Side-chain substitutions in a minibinder against a STAS domain

The target, a STAS domain-containing protein from Lentisphaerota, has the sequence: MAEGLQIIEEKRNGINIMRIRNTMLLDPAVAEEMTRILTQSFDSGSLKVLVNISNVTRMSSLFFRSFIIAGKKAKEKNAVMAFCNVSPTIKAGFDMMGLGTYFKIYPEESNALDNMK

The starting design is an 83-residue minibinder: QVYDVEIYENYDYEEDEDGNGTLTPGSGPYIVFILRDKDGNPIPVVVDLYIPDSPVLYMFDPEDFTIEGDTITFNKKKGKKIN

Modelled complex:
């Protein structure tokens, strides 16, 4: 049984916080949904989006495509997309693709909120 | 260090028996991401060789692909499959 993208959204001090509730991000259809939700946030005028993946233990490389597309959209809008609570395994994926410095990755949500305000 | 990411969409893809691939602009489903440093040099290339039933991402080091105008060529066997 396929599960869709499970997100809890909260806006705080101009930052759109997207907390991913999925434990595994593997399904191509979910990756497509991720791309849509992130890009639509920037298209709707969000200038600061924080993606919290603290629940995610495994992530398919398809989701790096989603993040790249959304990150490019953010740049077009002079907006920012950042990540927090990225597990060591997933962080290694960012680093292997050379994206560890392209995206700002914070250790904790609180660190991200302090730096993005 | 990645400074910018370029996105090229709607590419057509051809591959010969030896895995030599050619991506050209068209109406195809293929997407290319070119990662660049602050000087504009490509670092890696991420190619989405999406086949309708098998989405696959490949990463190529700069020495393993060639960009001439809008055309990108590489040998698929030199790519690192990203899972």

The target site is largely helical, with hydrophobic Ile68, Met96 and Met97 alongside basic Arg65 and Lys72. The binder meets it mainly through beta strands. Nothing here has been tested experimentally, and all structures and effects on binding are computed.

The first variant, Val2Asn with Pro44Arg, outperforms the starting design in silico. Binder Val2 lay against target Gly98 and made a backbone hydrogen bond to Thr101, which Asn2 only grazes. In strand 4, Pro44 had no lasting contact, whereas Arg44 hydrogen-bonds to the target's Met96 backbone. That bond plausibly helps, though its effect is not isolated. This variant becomes the current lead.

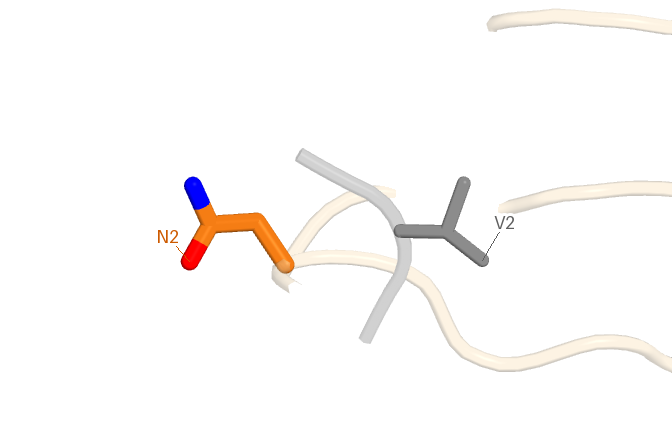
Val2Asn, with the old binder overlaid on the new pose; close-ups show old side chains gray, new ones orange and target residues blue, though none is near enough here. In every panel, a dashed line is a polar contact in that particular model; only those that persist from model to model count as bonds in the text.

Tyr3Arg with Glu9Gln, both in strand 1, gives a poorer predicted binder. Position 3 loses its backbone hydrogen bond to target Thr101. Binder Glu9 formed a salt bridge with target Arg65, and neutral Gln9 retains only a hydrogen bond, so lost charge pairing may contribute.

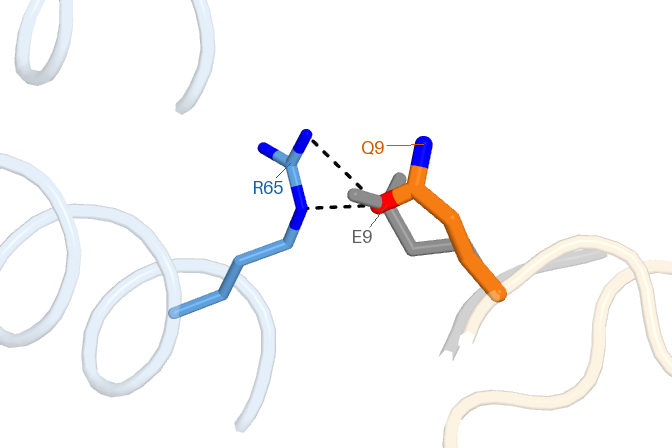
Glu9Gln beside target Arg65.

Tyr3Phe with Leu57Phe leaves predicted binding about level. Binder Phe3 trades the Thr101 bond for contact with target Gly98. In strand 5, the larger Phe57 adds target Ser60, Ser61 and Phe64 to leucine's partners, Met96 and Met97. Losses elsewhere, including binder Asp48's hydrogen bond to target Ser61, may offset this. The current lead stays.

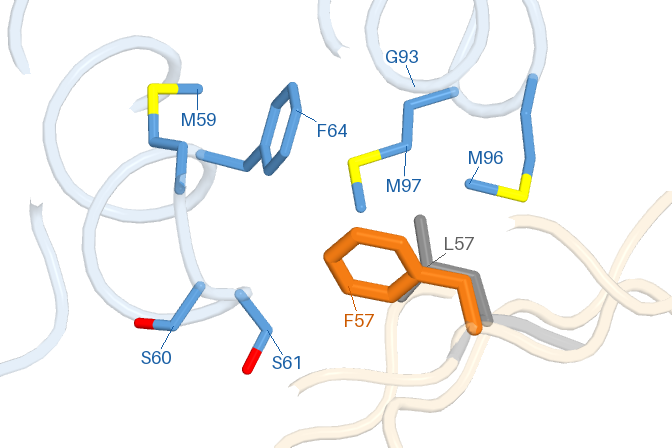
Leu57Phe with target residues including Ser61, Phe64, Met96 and Met97.

With Tyr3Glu, Asp4Ser and Ile82Leu, the modelled interface improves. Binder Glu3 keeps the backbone bond to target Thr101, and Leu82 in strand 8 covers target Ala92 and Met96 as isoleucine did. Ser4 gives up aspartate's salt bridge to target Lys72 and hydrogen bond to Tyr102. Binder Asn2 now rests on target Gly98 and bonds to its backbone, which may compensate. All three substitutions enter the current lead.

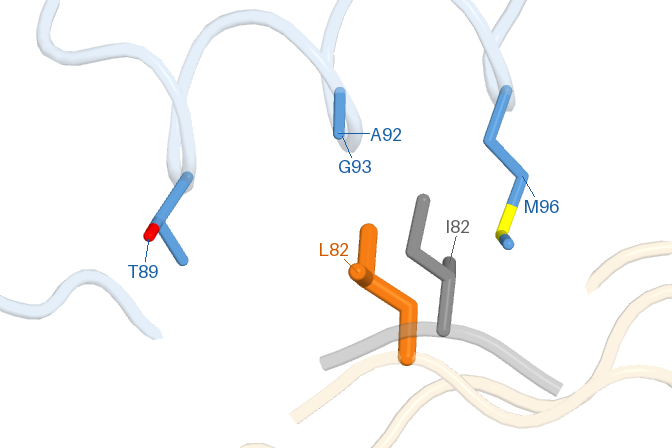
Ile82Leu near target Thr89, Ala92, Gly93 and Met96.

Phe33Ile with Leu82Ile is predicted to destabilize the complex severely. From strand 3, binder Phe33 spanned target Arg65, Ile68 and Met97, but Ile33 reaches only Ile68. The pose shifts, binder residue 82 moves onto target Met97, and the bonds to Gly98 and Thr101 disappear. Since earlier leads accommodated Ile82, loss of the broad aromatic ring is the likelier cause.

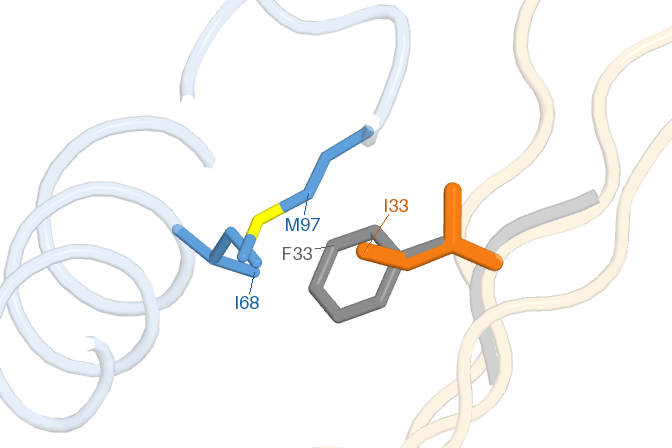
Phe33Ile with target Ile68 and Met97, the old binder overlaid on the new pose.

Glu9Lys with Ile31Ala underperforms by a wide margin in silico, and no reliable binding pose emerges. Lysine puts a positive charge where binder Glu9 paired with target Arg65, suggesting repulsion. Binder Ile31 only brushed target Leu62 and Arg65, but alanine there might weaken the binder's own sheet.

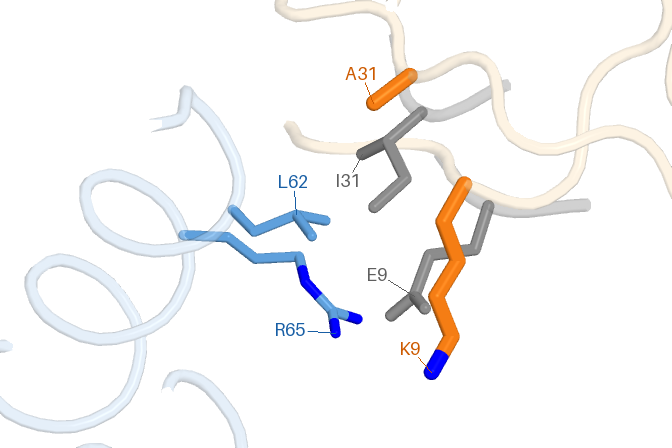
Glu9Lys and Ile31Ala with target Leu62 and Arg65.

Ser4Asp, Ile7Leu and Phe33Leu together yield a far poorer predicted binder, whose placement is uncertain. Asp4 restores a residue of earlier leads. Binder Ile7 lay against target Arg65, Ile68 and Ile69, sharing the first two with Phe33. The leucines remain hydrophobic, so shape may matter as much as greasiness here.

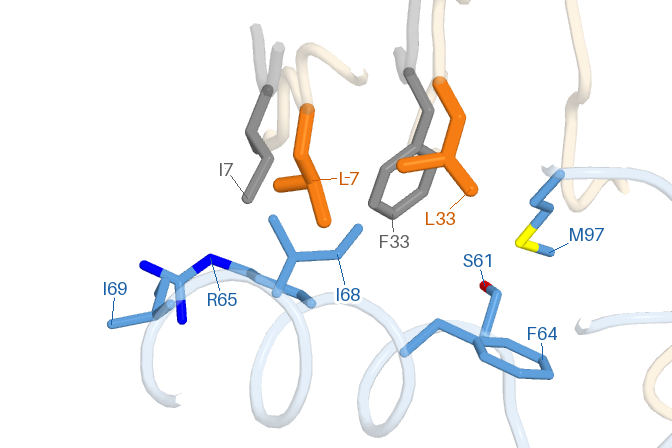
Phe33Leu and Ile7Leu with target residues including Arg65, Ile68, Ile69 and Met97.

Glu3Tyr with Leu35Val is predicted to diminish binding sharply. Binder Tyr3 preserves the backbone bond to target Thr101, and Val35 in strand 3 still touches target Met97, although binder Asn2 leaves Gly98. Shorter valine may fit less snugly, but the contacts do not explain so large a decline.

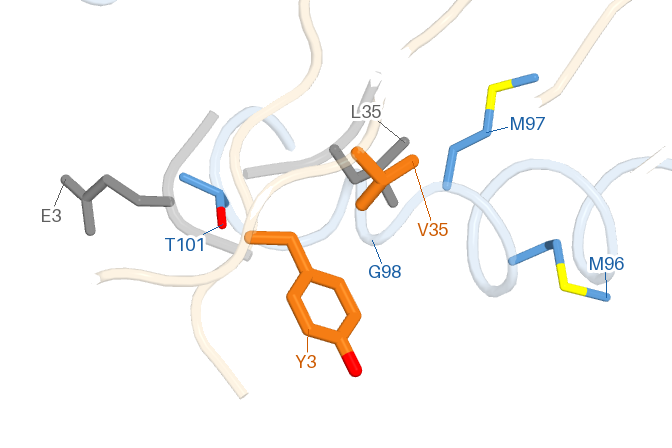
Glu3Tyr and Leu35Val with target Met96, Met97, Gly98 and Thr101.

Under Glu3Gln and Leu35Gln, the modelled interface deteriorates drastically, leaving no dependable pose. Binder Glu3 bonded to target Thr101 through backbone, which glutamine could also do. The more probable problem is a polar amide replacing Leu35 against the target's hydrophobic Met97.

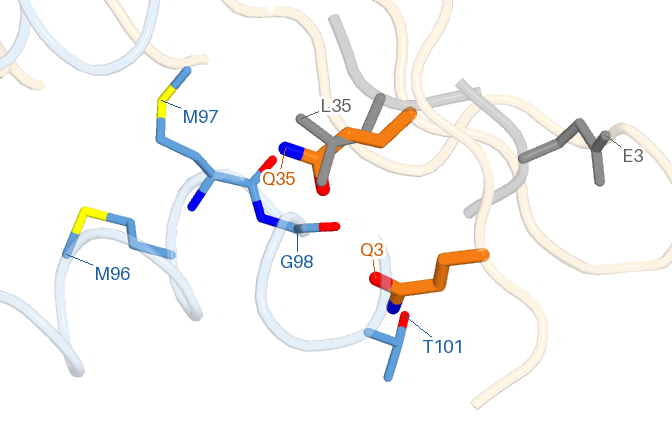
Leu35Gln and Glu3Gln with target Met96, Met97, Gly98 and Thr101.

Asn2Val with Ile7Pro underperforms the current lead in silico. Binder Val2 loses asparagine's hold on target Gly98, and Glu3 lets go of Thr101. Pro7 still meets target Arg65 and Ile68 but misses Ile69. Lacking a backbone NH, proline may also disturb strand 1.

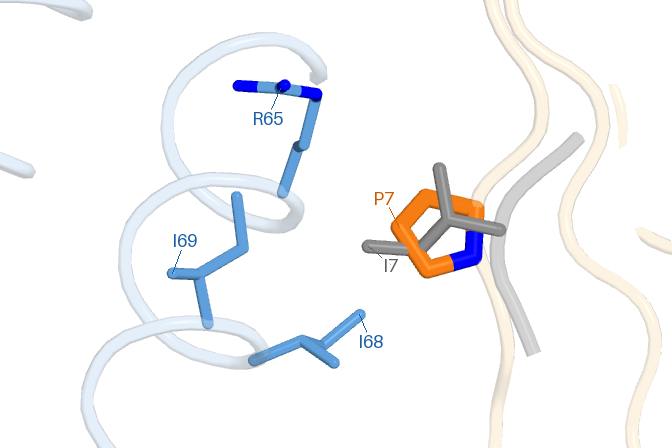
Ile7Pro with target Arg65, Ile68 and Ile69.

Glu6Gln with Ile31Asn makes a much poorer predicted binder. Binder Glu6 formed a salt bridge with target Lys72, while Gln6 finds no steady partner. Asn31 skims target Leu62 but no longer Arg65. Either the missing charge or a polar residue in strand 3 could be responsible.

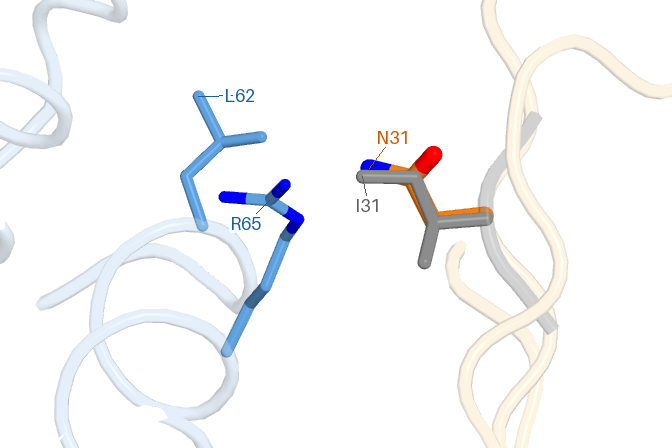
Ile31Asn with target Leu62 and Arg65.

Gly69Asp performs about the same as the current lead in silico. This binder loop position makes no persistent target contact with either residue, and the substitution is not kept.

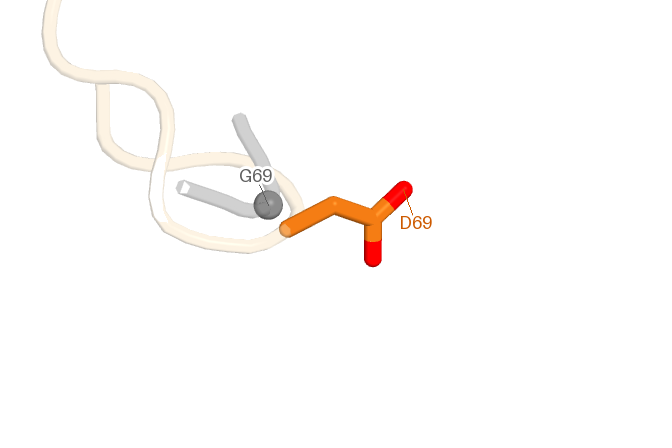
Gly69Asp, with no target residue near enough to draw.

The combination of Asn2Leu, Glu3Arg and Arg44Glu is predicted to weaken binding greatly, and the binder cannot be placed with confidence. Leucine and glutamate side chains cannot donate hydrogen bonds, as binder Asn2 and Arg44 presumably did to the backbone of target Gly98 and Met96. Arg3 also reverses the charge beside target Thr101.

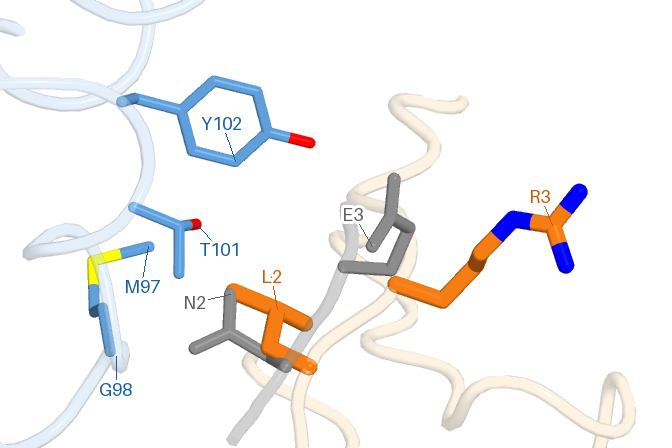
Asn2Leu and Glu3Arg with target Met97, Gly98, Thr101 and Tyr102.

Ile7Arg, Met59Ile and Leu82Ala are predicted to destabilize the complex profoundly, again without a trustworthy pose. Binder Arg7 brings positive charge to a position that faced target Arg65, Ile68 and Ile69. Binder Met59 and Leu82 both covered target Met96, and branched isoleucine and small alanine may do so less well.

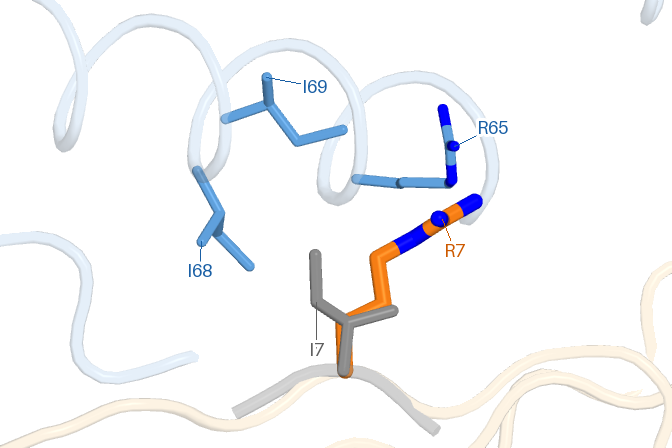
Ile7Arg laid onto the earlier pose, with target Arg65, Ile68 and Ile69.

Val5Met, on its own, causes the modelled interface to deteriorate markedly. Binder Val5 nestled against target Ile68 and Tyr102, with backbone hydrogen bonds to Lys72 and Tyr102. Met5 keeps only the Lys72 bond and reaches toward target Met97, while the links to Gly98 and Thr101 vanish. The longer side chain appears to displace the start of strand 1.

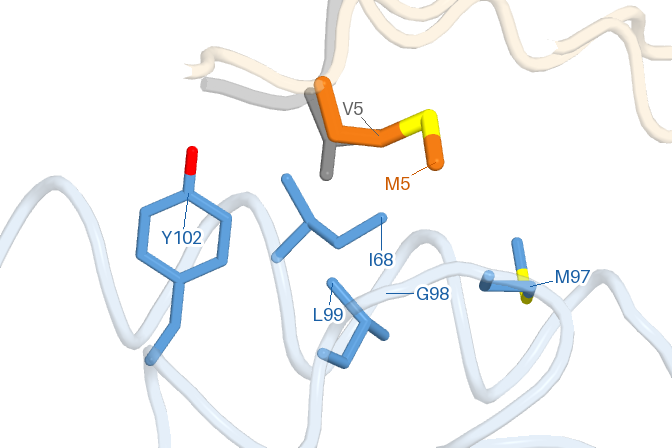
Val5Met with target residues including Ile68, Met97 and Tyr102.

Gly19Glu is predicted to boost binding. Neither residue at this position in binder strand 2 touches the target consistently, so the contacts offer no explanation. Replacing flexible glycine might steady the strand. The variant becomes the current lead.

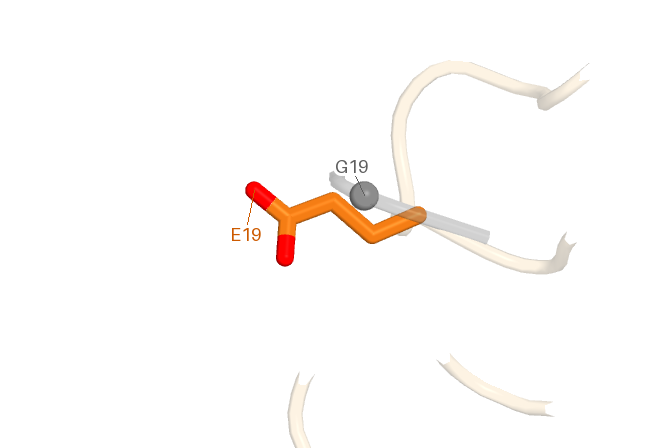
Gly19Glu, with no target residue near enough to draw.

Val56Thr leaves the modelled interface essentially unchanged. The two side chains are similar in shape, and neither engages the target steadily from this binder loop. The current lead is retained.

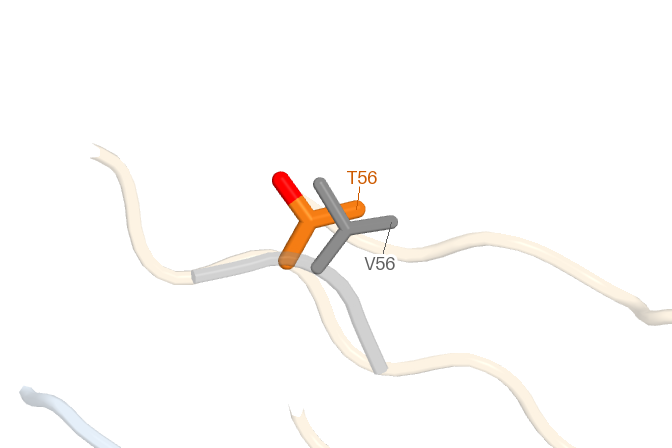
Val56Thr, with no target residue near enough to draw.

The best design overall carries Val2Asn, Tyr3Glu, Asp4Ser, Gly19Glu, Pro44Arg and Ile82Leu. It is a far better predicted binder than the starting design, and its interface is modelled with confidence.

Its sequence is: QNESVEIYENYDYEEDEDENGTLTPGSGPYIVFILRDKDGNPIRVVVDLYIPDSPVLYMFDPEDFTIEGDTITFNKKKGKKLN

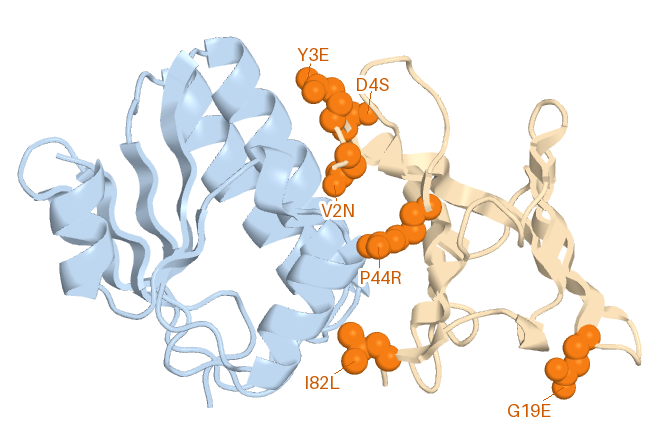
The final complex, with the target pale blue, the binder pale orange and side chains that differ from the start as orange spheres.

Against this target, the predictions favor a closely fitted hydrophobic center. On the binder, this means compact valine at 5, isoleucine at 7 and an aromatic ring at 33 around target Ile68, with Leu35, Val46, Leu57, Met59 and Leu82 covering target Met96 and Met97. At the rim, they favor acidic binder residues at 6 and 9 opposite target Lys72 and Arg65, and hydrogen-bond donors at 2 and 44 for the target backbone. Glutamate at binder position 19 is preferred to glycine despite making no steady contact.

The clearest substitution to avoid is Val5Met. The predictions also disfavor smaller or polar residues at binder positions 31, 33 and 35, removal of the acids at 6 and 9, and positive charge facing target Arg65, although these lessons are inferred from variants with several substitutions at once.